# Fitting a Minibinder to TusB

A tyrosine on a helix of the bacterial protein TusB was the landmark of this binding site, offering an aromatic ring amid hydrophobic and acidic side chains. Its partner was a 94-residue minibinder. All structures and binding outcomes described here were computed predictions, not laboratory measurements.

Target sequence: MLHIVNKSPYERNSLESCLRLAAKGSKVLLIEDAVTAAVRDGAFAAKLGAALQQVEVYALVPDLAARGLKDRVLPGVRLVDYGGFVDLVAESNPVQSWL

Starting binder: SKKEFIKEVDEAFTELIKIVEESTGDVKKLAEIIKDILIPELKIIFVSRGQTPDFQNFKILSFAFFGMKGLTKPTIKEFLEIFRSKLKKYIRNN

Co-folded model of the target and the binder:
């Protein structure tokens, strides 16, 4: 199962709700402002780090780069480009949007 | 044939990319136009070939991408090129 989250955890509860509800082995893709959750020195890093024990977390490289965050990503978070974005969505069943 | 199927998909994306290239207006408006054309056109092409894939995932992908803030014409074109390539590969392999 793939979950897609686009809102910052500092503005909305959707990422926290997603992580609470996601089954073990689920995939979580962070896009847009949600990529700020994956910054290793950020306030959400501990929660995301704990979640990595249960779920796979992906962050979209174009969105990280646009925010100057590409070099600050928490270890364990997987990086995907637009091709990886398409692959994740096409390969997953079901896909849950938190947009 | 697979060749004709791939050609039809390829032509649909060529038309969309031309719309992007020829646009002189608001990029947000352009993104909405492409979003509203892309998935319905693909559905028509696939259904006409006796294919009934679950387009729910492609709808979610399209909504997620074209709803992004700060899209540019080059970025929209890049995404369309990638999506075209992935779909053509899918058709060849199935």
């Amino acid at each position: 199962m793939l979950h897609i989250v686009n809102k910052s955890p500092y503005e909305r509860n959707s990422l926290e709700s997603c992580l609470r509800l996601a089954a073990k082995g689920s995939k979580v893709l962070l896009i847009e402002d949600a990529v700020t959750a994956a910054v290793r020195d950020g306030a959400f890093a501990a929660k995301l780090g704990a979640a990595l024990q249960q779920v796979e977390v992906y962050a979209l490289v174009p969105d990280l780069a646009a925010r100057g965050l590409k070099d600050r990503v928490l270890p364990g978070v997987r990086l995907v480009d637009y091709g990886g974005f398409v692959d994740l969505v096409a390969e997953s069943n079901p896909v849950q949007s938190w947009l | 044939s697979k060749k004709e199927f791939i050609k039809e998909v390829d032509e649909a994306f060529t038309e969309l990319i031309k719309i992007v290239e020829e646009s002189t207006g608001d990029v947000k408006k352009l993104a909405e136009i492409i979003k509203d054309i892309l998935i319905p056109e693909l559905k028509i092409i696939f259904v006409s070939r006796g294919q009934t894939p679950d387009f729910q995932n492609f709808k979610i992908l399209s909504f997620a991408f074209f709803g992004m803030k700060g899209l540019t014409k080059p970025t929209i074109k890049e995404f369309l090129e990638i999506f075209r390539s992935k779909l053509k590969k899918y058709i060849r392999n199935n």

Each step mutated the reference, meaning the best design so far, and was judged against it. Target residues carry the label TusB; all others belong to the binder.

## 1. p.Lys86Leu

Versus the starting reference, p.Lys86Leu was predicted to bind far worse. Lys86, on helix 4, had lain against TusB Gly83, Val86 and Asp87, forming a salt bridge with the aspartate. Leucine offered hydrocarbon without charge, and the variant could not be placed reliably on the target. The charge pair probably mattered in this background, and lysine stayed.

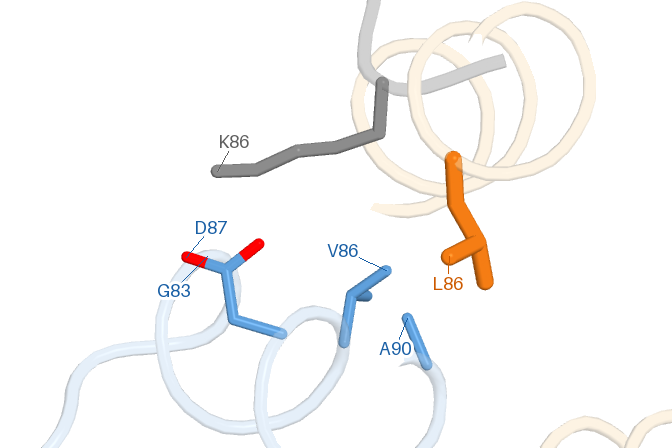
The p.Lys86Leu mutation, with the old side chain gray, the new one orange, and TusB Gly83, Val86, Asp87 and Ala90 blue. Each close-up shows one of several predicted models, with close polar atoms joined by dashes; the text goes by what most predictions agree on, which may be fewer bonds.

## 2. p.Asn57Leu

Under p.Asn57Leu, the modelled interface became much weaker. Asn57, on helix 3, had hydrogen-bonded to the backbone of TusB Val89 and Ser92 while touching TusB Val95. Leucine is similar in size, but its side chain cannot form hydrogen bonds, which may explain why no dependable binding arrangement emerged. Asparagine was kept.

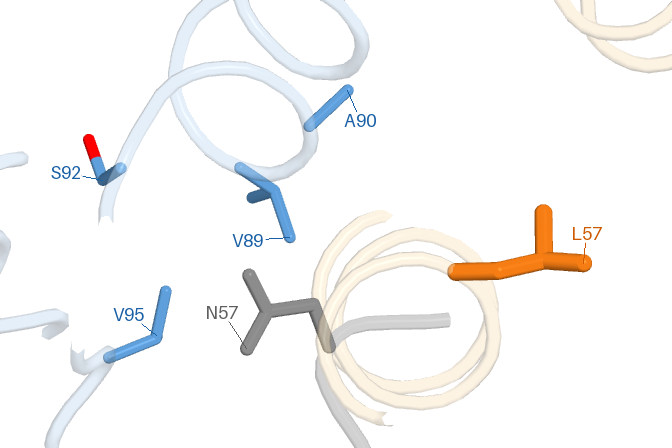
The p.Asn57Leu variant laid onto the earlier pose, beside TusB Val89, Ala90, Ser92 and Val95.

## 3. p.Phe79Val

Following p.Phe79Val, the complex showed severely impaired predicted binding. Phe79, on helix 4, had rested against TusB Val86, whereas the variant's position was uncertain. Valine is smaller and less suited to helices, so it plausibly left a gap or loosened the binder itself. The reference was unchanged.

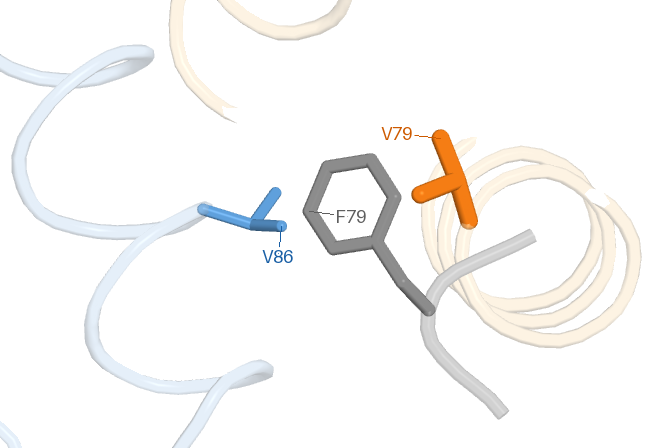
The p.Phe79Val mutation beside TusB Val86.

## 4. p.Ala64Gly

Bearing p.Ala64Gly, the binder was expected to hold the target much less strongly. Ala64 had only grazed TusB Ile31, Phe85 and Leu99, yet removing its methyl group left the docking unresolved. Such light contacts hardly explained the loss, although glycine's flexibility may have destabilized helix 3. Alanine remained.

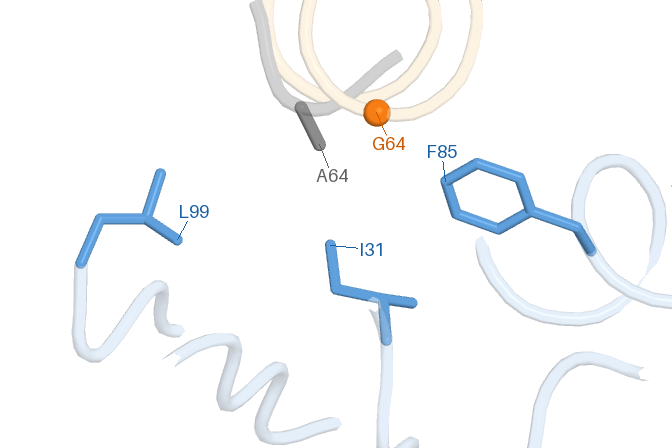
The p.Ala64Gly mutation with TusB Ile31, Phe85 and Leu99.

## 5. p.Glu78Ile

Swapping in p.Glu78Ile gave a far weaker predicted binder. Glu78, on helix 4, had leaned on TusB Tyr82, and isoleucine did the same, so the contacts did not account for the result. The mutation was dropped.

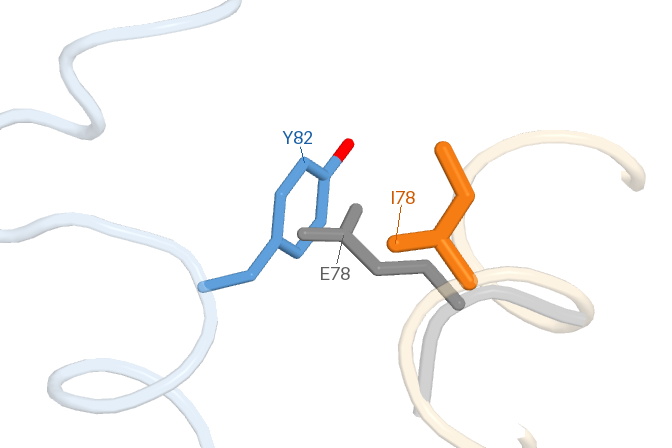
The p.Glu78Ile mutation near TusB Tyr82, with the old binder laid onto the new pose.

## 6. p.Lys69Tyr

When the binder took on p.Lys69Tyr, its computed engagement was greatly impaired. The loop residue Lys69 had made a backbone hydrogen bond with TusB Glu32, but the variant had no trustworthy placement. That bond alone did not explain a need for lysine; perhaps the bulky ring disturbed the loop's fit. Lysine was retained.

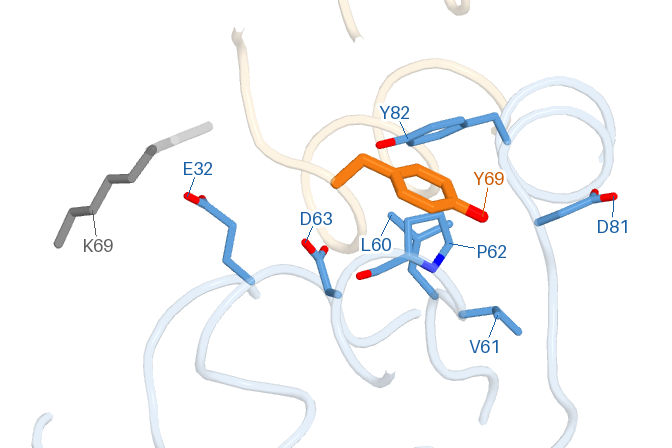
The p.Lys69Tyr variant laid onto the earlier pose, with TusB Glu32, Leu60, Val61, Pro62, Asp63, Asp81 and Tyr82.

## 7. p.Ile60Trp

Versus the reference, p.Ile60Trp bound far worse in the prediction. Ile60, on helix 3, had made a hydrophobic contact with TusB Val95, a strand residue. With tryptophan, the complex was poorly defined, suggesting that the large indole did not fit against the strand. Isoleucine stayed.

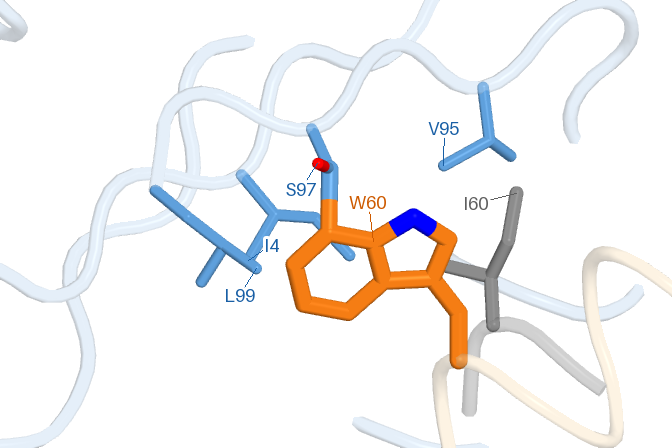
The p.Ile60Trp mutation among TusB Ile4, Val95, Ser97 and Leu99.

## 8. p.Ala64Arg and p.Thr75Trp

Under p.Ala64Arg and p.Thr75Trp together, the predicted interface became much weaker. Ala64 had sat close to TusB Ile31, Phe85 and Leu99, while Thr75, on helix 4, had touched TusB Tyr82. The variant found no convincing orientation. Arginine may have forced charge into a hydrophobic patch, or tryptophan may have crowded the tyrosine, but their effects could not be separated. Neither was kept.

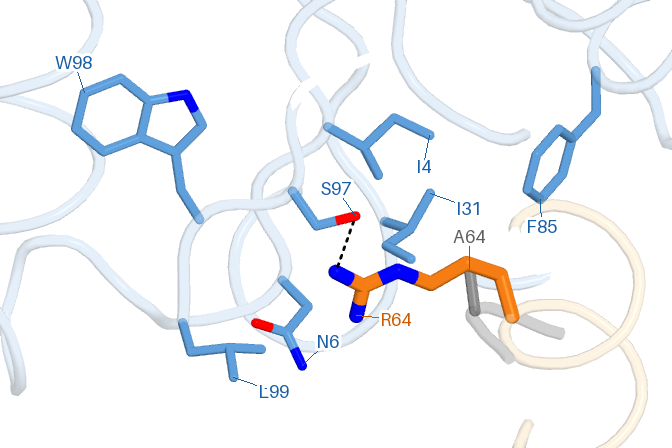
The p.Ala64Arg mutation with TusB Ile4, Asn6, Ile31, Phe85, Ser97, Trp98 and Leu99.

## 9. p.Phe63Glu

Following p.Phe63Glu, the complex showed improved predicted binding. Phe63, on helix 3, had pressed against TusB Leu99, which glutamate merely brushed. Elsewhere, Phe83 gained a contact with TusB Val86. A polar side chain may have suited this position better, or removing the ring may have let the binder settle against the target helix. This variant became the reference.

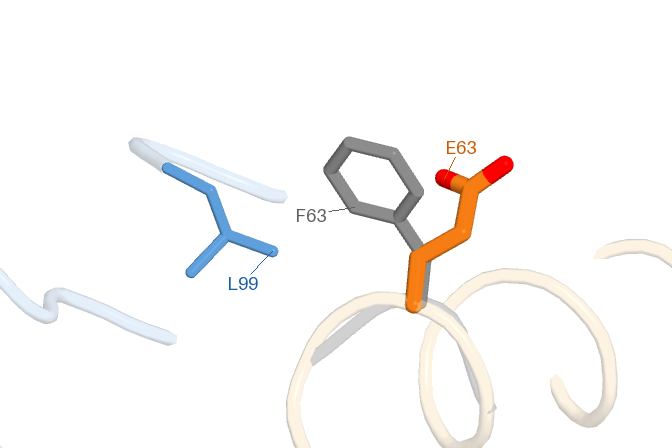
The p.Phe63Glu mutation beside TusB Leu99.

## 10. p.Met68Lys and p.Lys86Arg

Bearing p.Met68Lys and p.Lys86Arg, the design was predicted to bind much less strongly. Met68, in the loop, had nestled against TusB Ile31 and Glu32; lysine met TusB Pro62 instead. Arg86 preserved the salt bridge to TusB Asp87 and the contacts with TusB Gly83 and Val86.

The whole binder shifted, however. Asn57 lost its hydrogen bonds to the target backbone, Ile60 moved from TusB Val95 to TusB Ile4, and Tyr90 reached TusB Ala90 and Glu91. The new contacts apparently did not repay the losses. Neither mutation could be blamed alone, and both were discarded.

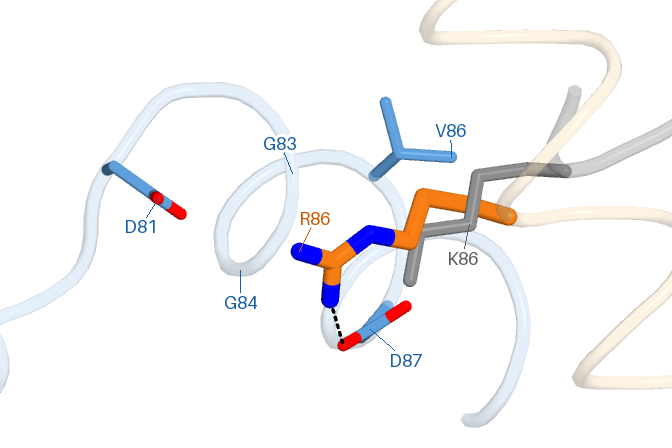
The p.Lys86Arg mutation with TusB Asp81, Gly83, Gly84, Val86 and Asp87.

## 11. p.Asn57Tyr

Swapping in p.Asn57Tyr produced a far weaker binder in the model. Its placement was unreliable, as with leucine at this position. Tyrosine can form hydrogen bonds, but its hydroxyl lies much farther out than asparagine's amide. Reaching the backbone of TusB Val89 and Ser92 therefore seemed to require both polarity and a short side chain, and Asn57 remained.

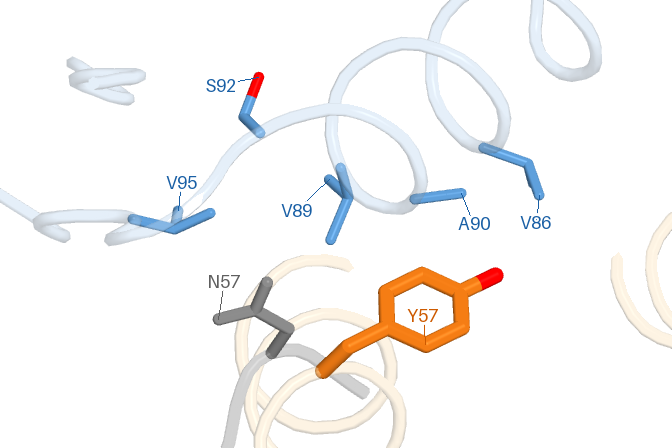
The p.Asn57Tyr mutation near TusB Val86, Val89, Ala90, Ser92 and Val95.

## 12. p.Leu61Glu and p.Phe79Asn

When the binder took on p.Leu61Glu and p.Phe79Asn, its expected engagement fell sharply. Leu61, on helix 3, had covered TusB Phe85, Val86 and Val89, and Phe79 had faced the same target helix. No well-defined complex was obtained. Burying polar groups without partners is costly and was a likely cause, although each mutation's share was unknown. The reference stood.

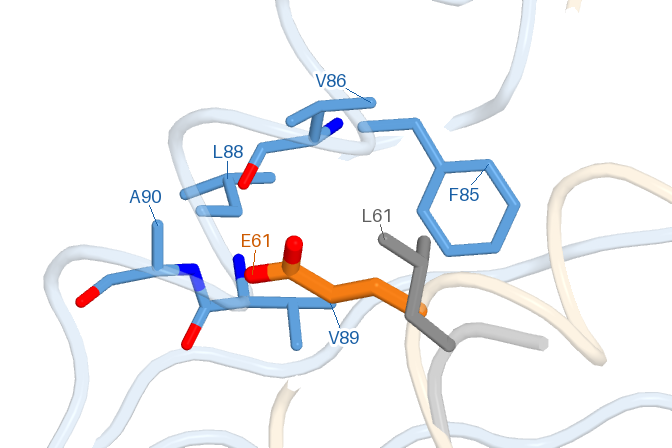
The p.Leu61Glu mutation, with the variant laid onto the earlier pose beside TusB Phe85, Val86, Leu88, Val89 and Ala90.

## 13. p.Ile82Gln and p.Tyr90Lys

Versus the reference, the design with p.Ile82Gln and p.Tyr90Lys was predicted to bind better. Both positions lay on helix 4. Gln82 kept isoleucine's contact with TusB Tyr82 and added hydrogen bonds to the backbone of TusB Tyr82 and Gly83. Tyr90 had lacked a consistent partner, whereas Lys90 formed salt bridges with TusB Asp87 and Glu91. Either set of polar interactions could have helped, and both mutations entered the reference.

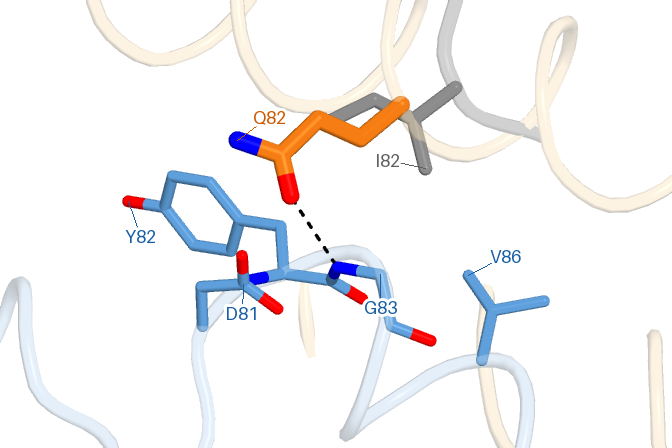
The p.Ile82Gln mutation with TusB Asp81, Tyr82, Gly83 and Val86.

## 14. p.Lys86Thr

Under p.Lys86Thr, the modelled interface stayed about as strong. Threonine still touched TusB Val86 but gave up TusB Gly83 and the salt bridge to TusB Asp87, while Gln82 picked up TusB Asp81. Losing this lysine had been costly in step 1. Here Gln82 and Lys90 may have compensated, or threonine may simply have fitted better than leucine. The reference kept Lys86.

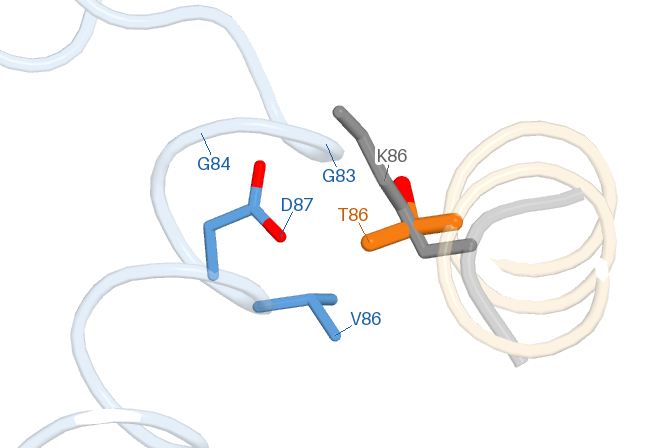
The p.Lys86Thr mutation beside TusB Gly83, Gly84, Val86 and Asp87.

## 15. p.Phe79Trp

Following p.Phe79Trp, computed binding was greatly impaired. Phe79 by now lay against TusB Tyr82, as did tryptophan, but Gln82 lost its hydrogen bond to that tyrosine's backbone. The larger ring may have disturbed its neighbor. Together with the valine variant, this suggested a space sized for phenylalanine, which was retained.

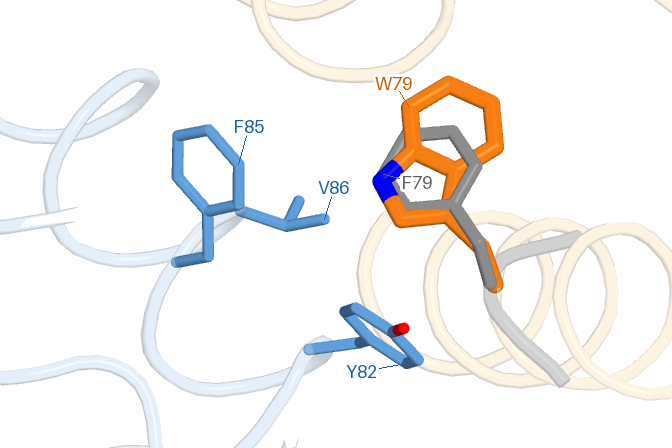
The p.Phe79Trp mutation with TusB Tyr82, Phe85 and Val86.

## 16. p.Lys90Ile

Bearing p.Lys90Ile, the binder held the target with roughly unchanged predicted strength. The salt bridges from position 90 to TusB Asp87 and Glu91 disappeared, and isoleucine only skimmed TusB Ala90. Those bridges thus seemed dispensable, at least with Lys86 present. Lys90 stayed in the reference.

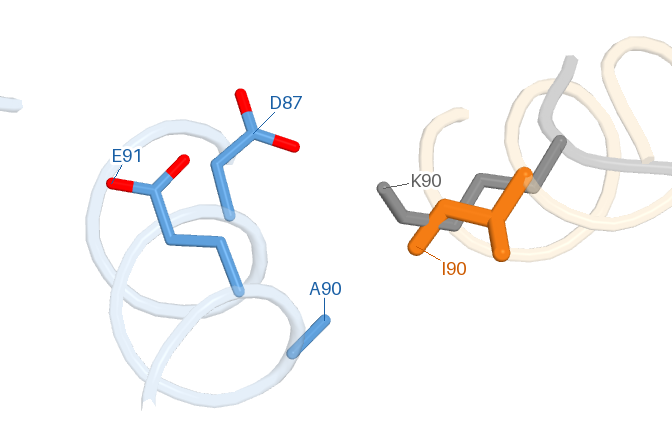
The p.Lys90Ile mutation near TusB Asp87, Ala90 and Glu91.

## 17. p.Asp54Leu

Swapping in p.Asp54Leu gave a stronger predicted binder. Asp54, on helix 3, had made no lasting contact with the target. Leucine settled against TusB Ala90, and Phe58 gained a contact with TusB Val89. The mutation probably extended the hydrophobic interface, and it may also have eased repulsion from this acidic region. It was carried forward.

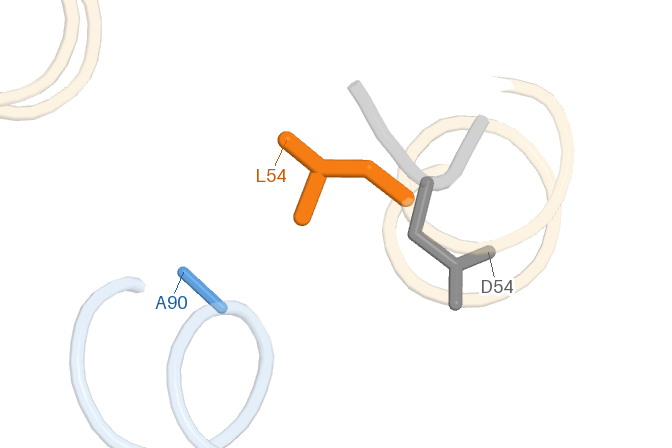
The p.Asp54Leu mutation beside TusB Ala90.

## The resulting design

The best design came from step 17 and combined p.Asp54Leu, p.Phe63Glu, p.Ile82Gln and p.Tyr90Lys. It was predicted to bind far better than the start, with a confidently modelled interface.

Final binder: SKKEFIKEVDEAFTELIKIVEESTGDVKKLAEIIKDILIPELKIIFVSRGQTPLFQNFKILSEAFFGMKGLTKPTIKEFLEQFRSKLKKKIRNN

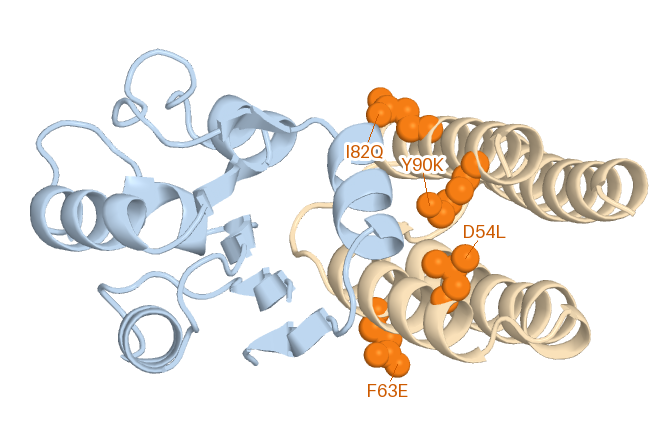
The whole final complex, with TusB pale blue, the binder pale orange, and side chains that differ from the start as orange spheres.

## What TusB asked of a binder

On helix 3, the predictions favored a hydrophobic face. Leu54, Phe58 and Leu61 together covered TusB Phe85, Val86, Val89 and Ala90, while Ile60 met TusB Val95. Among them, Asn57 supplied a short amide for the target backbone. Alanine suited position 64, and glutamate was preferred to phenylalanine at 63. In the loop, Met68 and Lys69 held the region of TusB Ile31 and Glu32.

TusB Tyr82 was surrounded by Phe65, Thr75, Glu78, Phe79 and Gln82, whose amide also reached the target backbone. Phe83 covered TusB Val86, and Lys86 paired with TusB Asp87. Late in the series, either Lys86 or Lys90 could be replaced singly at little predicted cost, and in the final complex Lys90 simply rested on TusB Ala90.

The predictions disfavored replacing Asn57, resizing Phe79, or placing glycine at 64, isoleucine at 78 or bulky rings at 60 and 69. Evidence against charge at 61, 64 and 68, or tryptophan at 75, came only from paired mutations. Overall, they favored closely fitted hydrophobic side chains, flanked by amides able to reach the TusB backbone.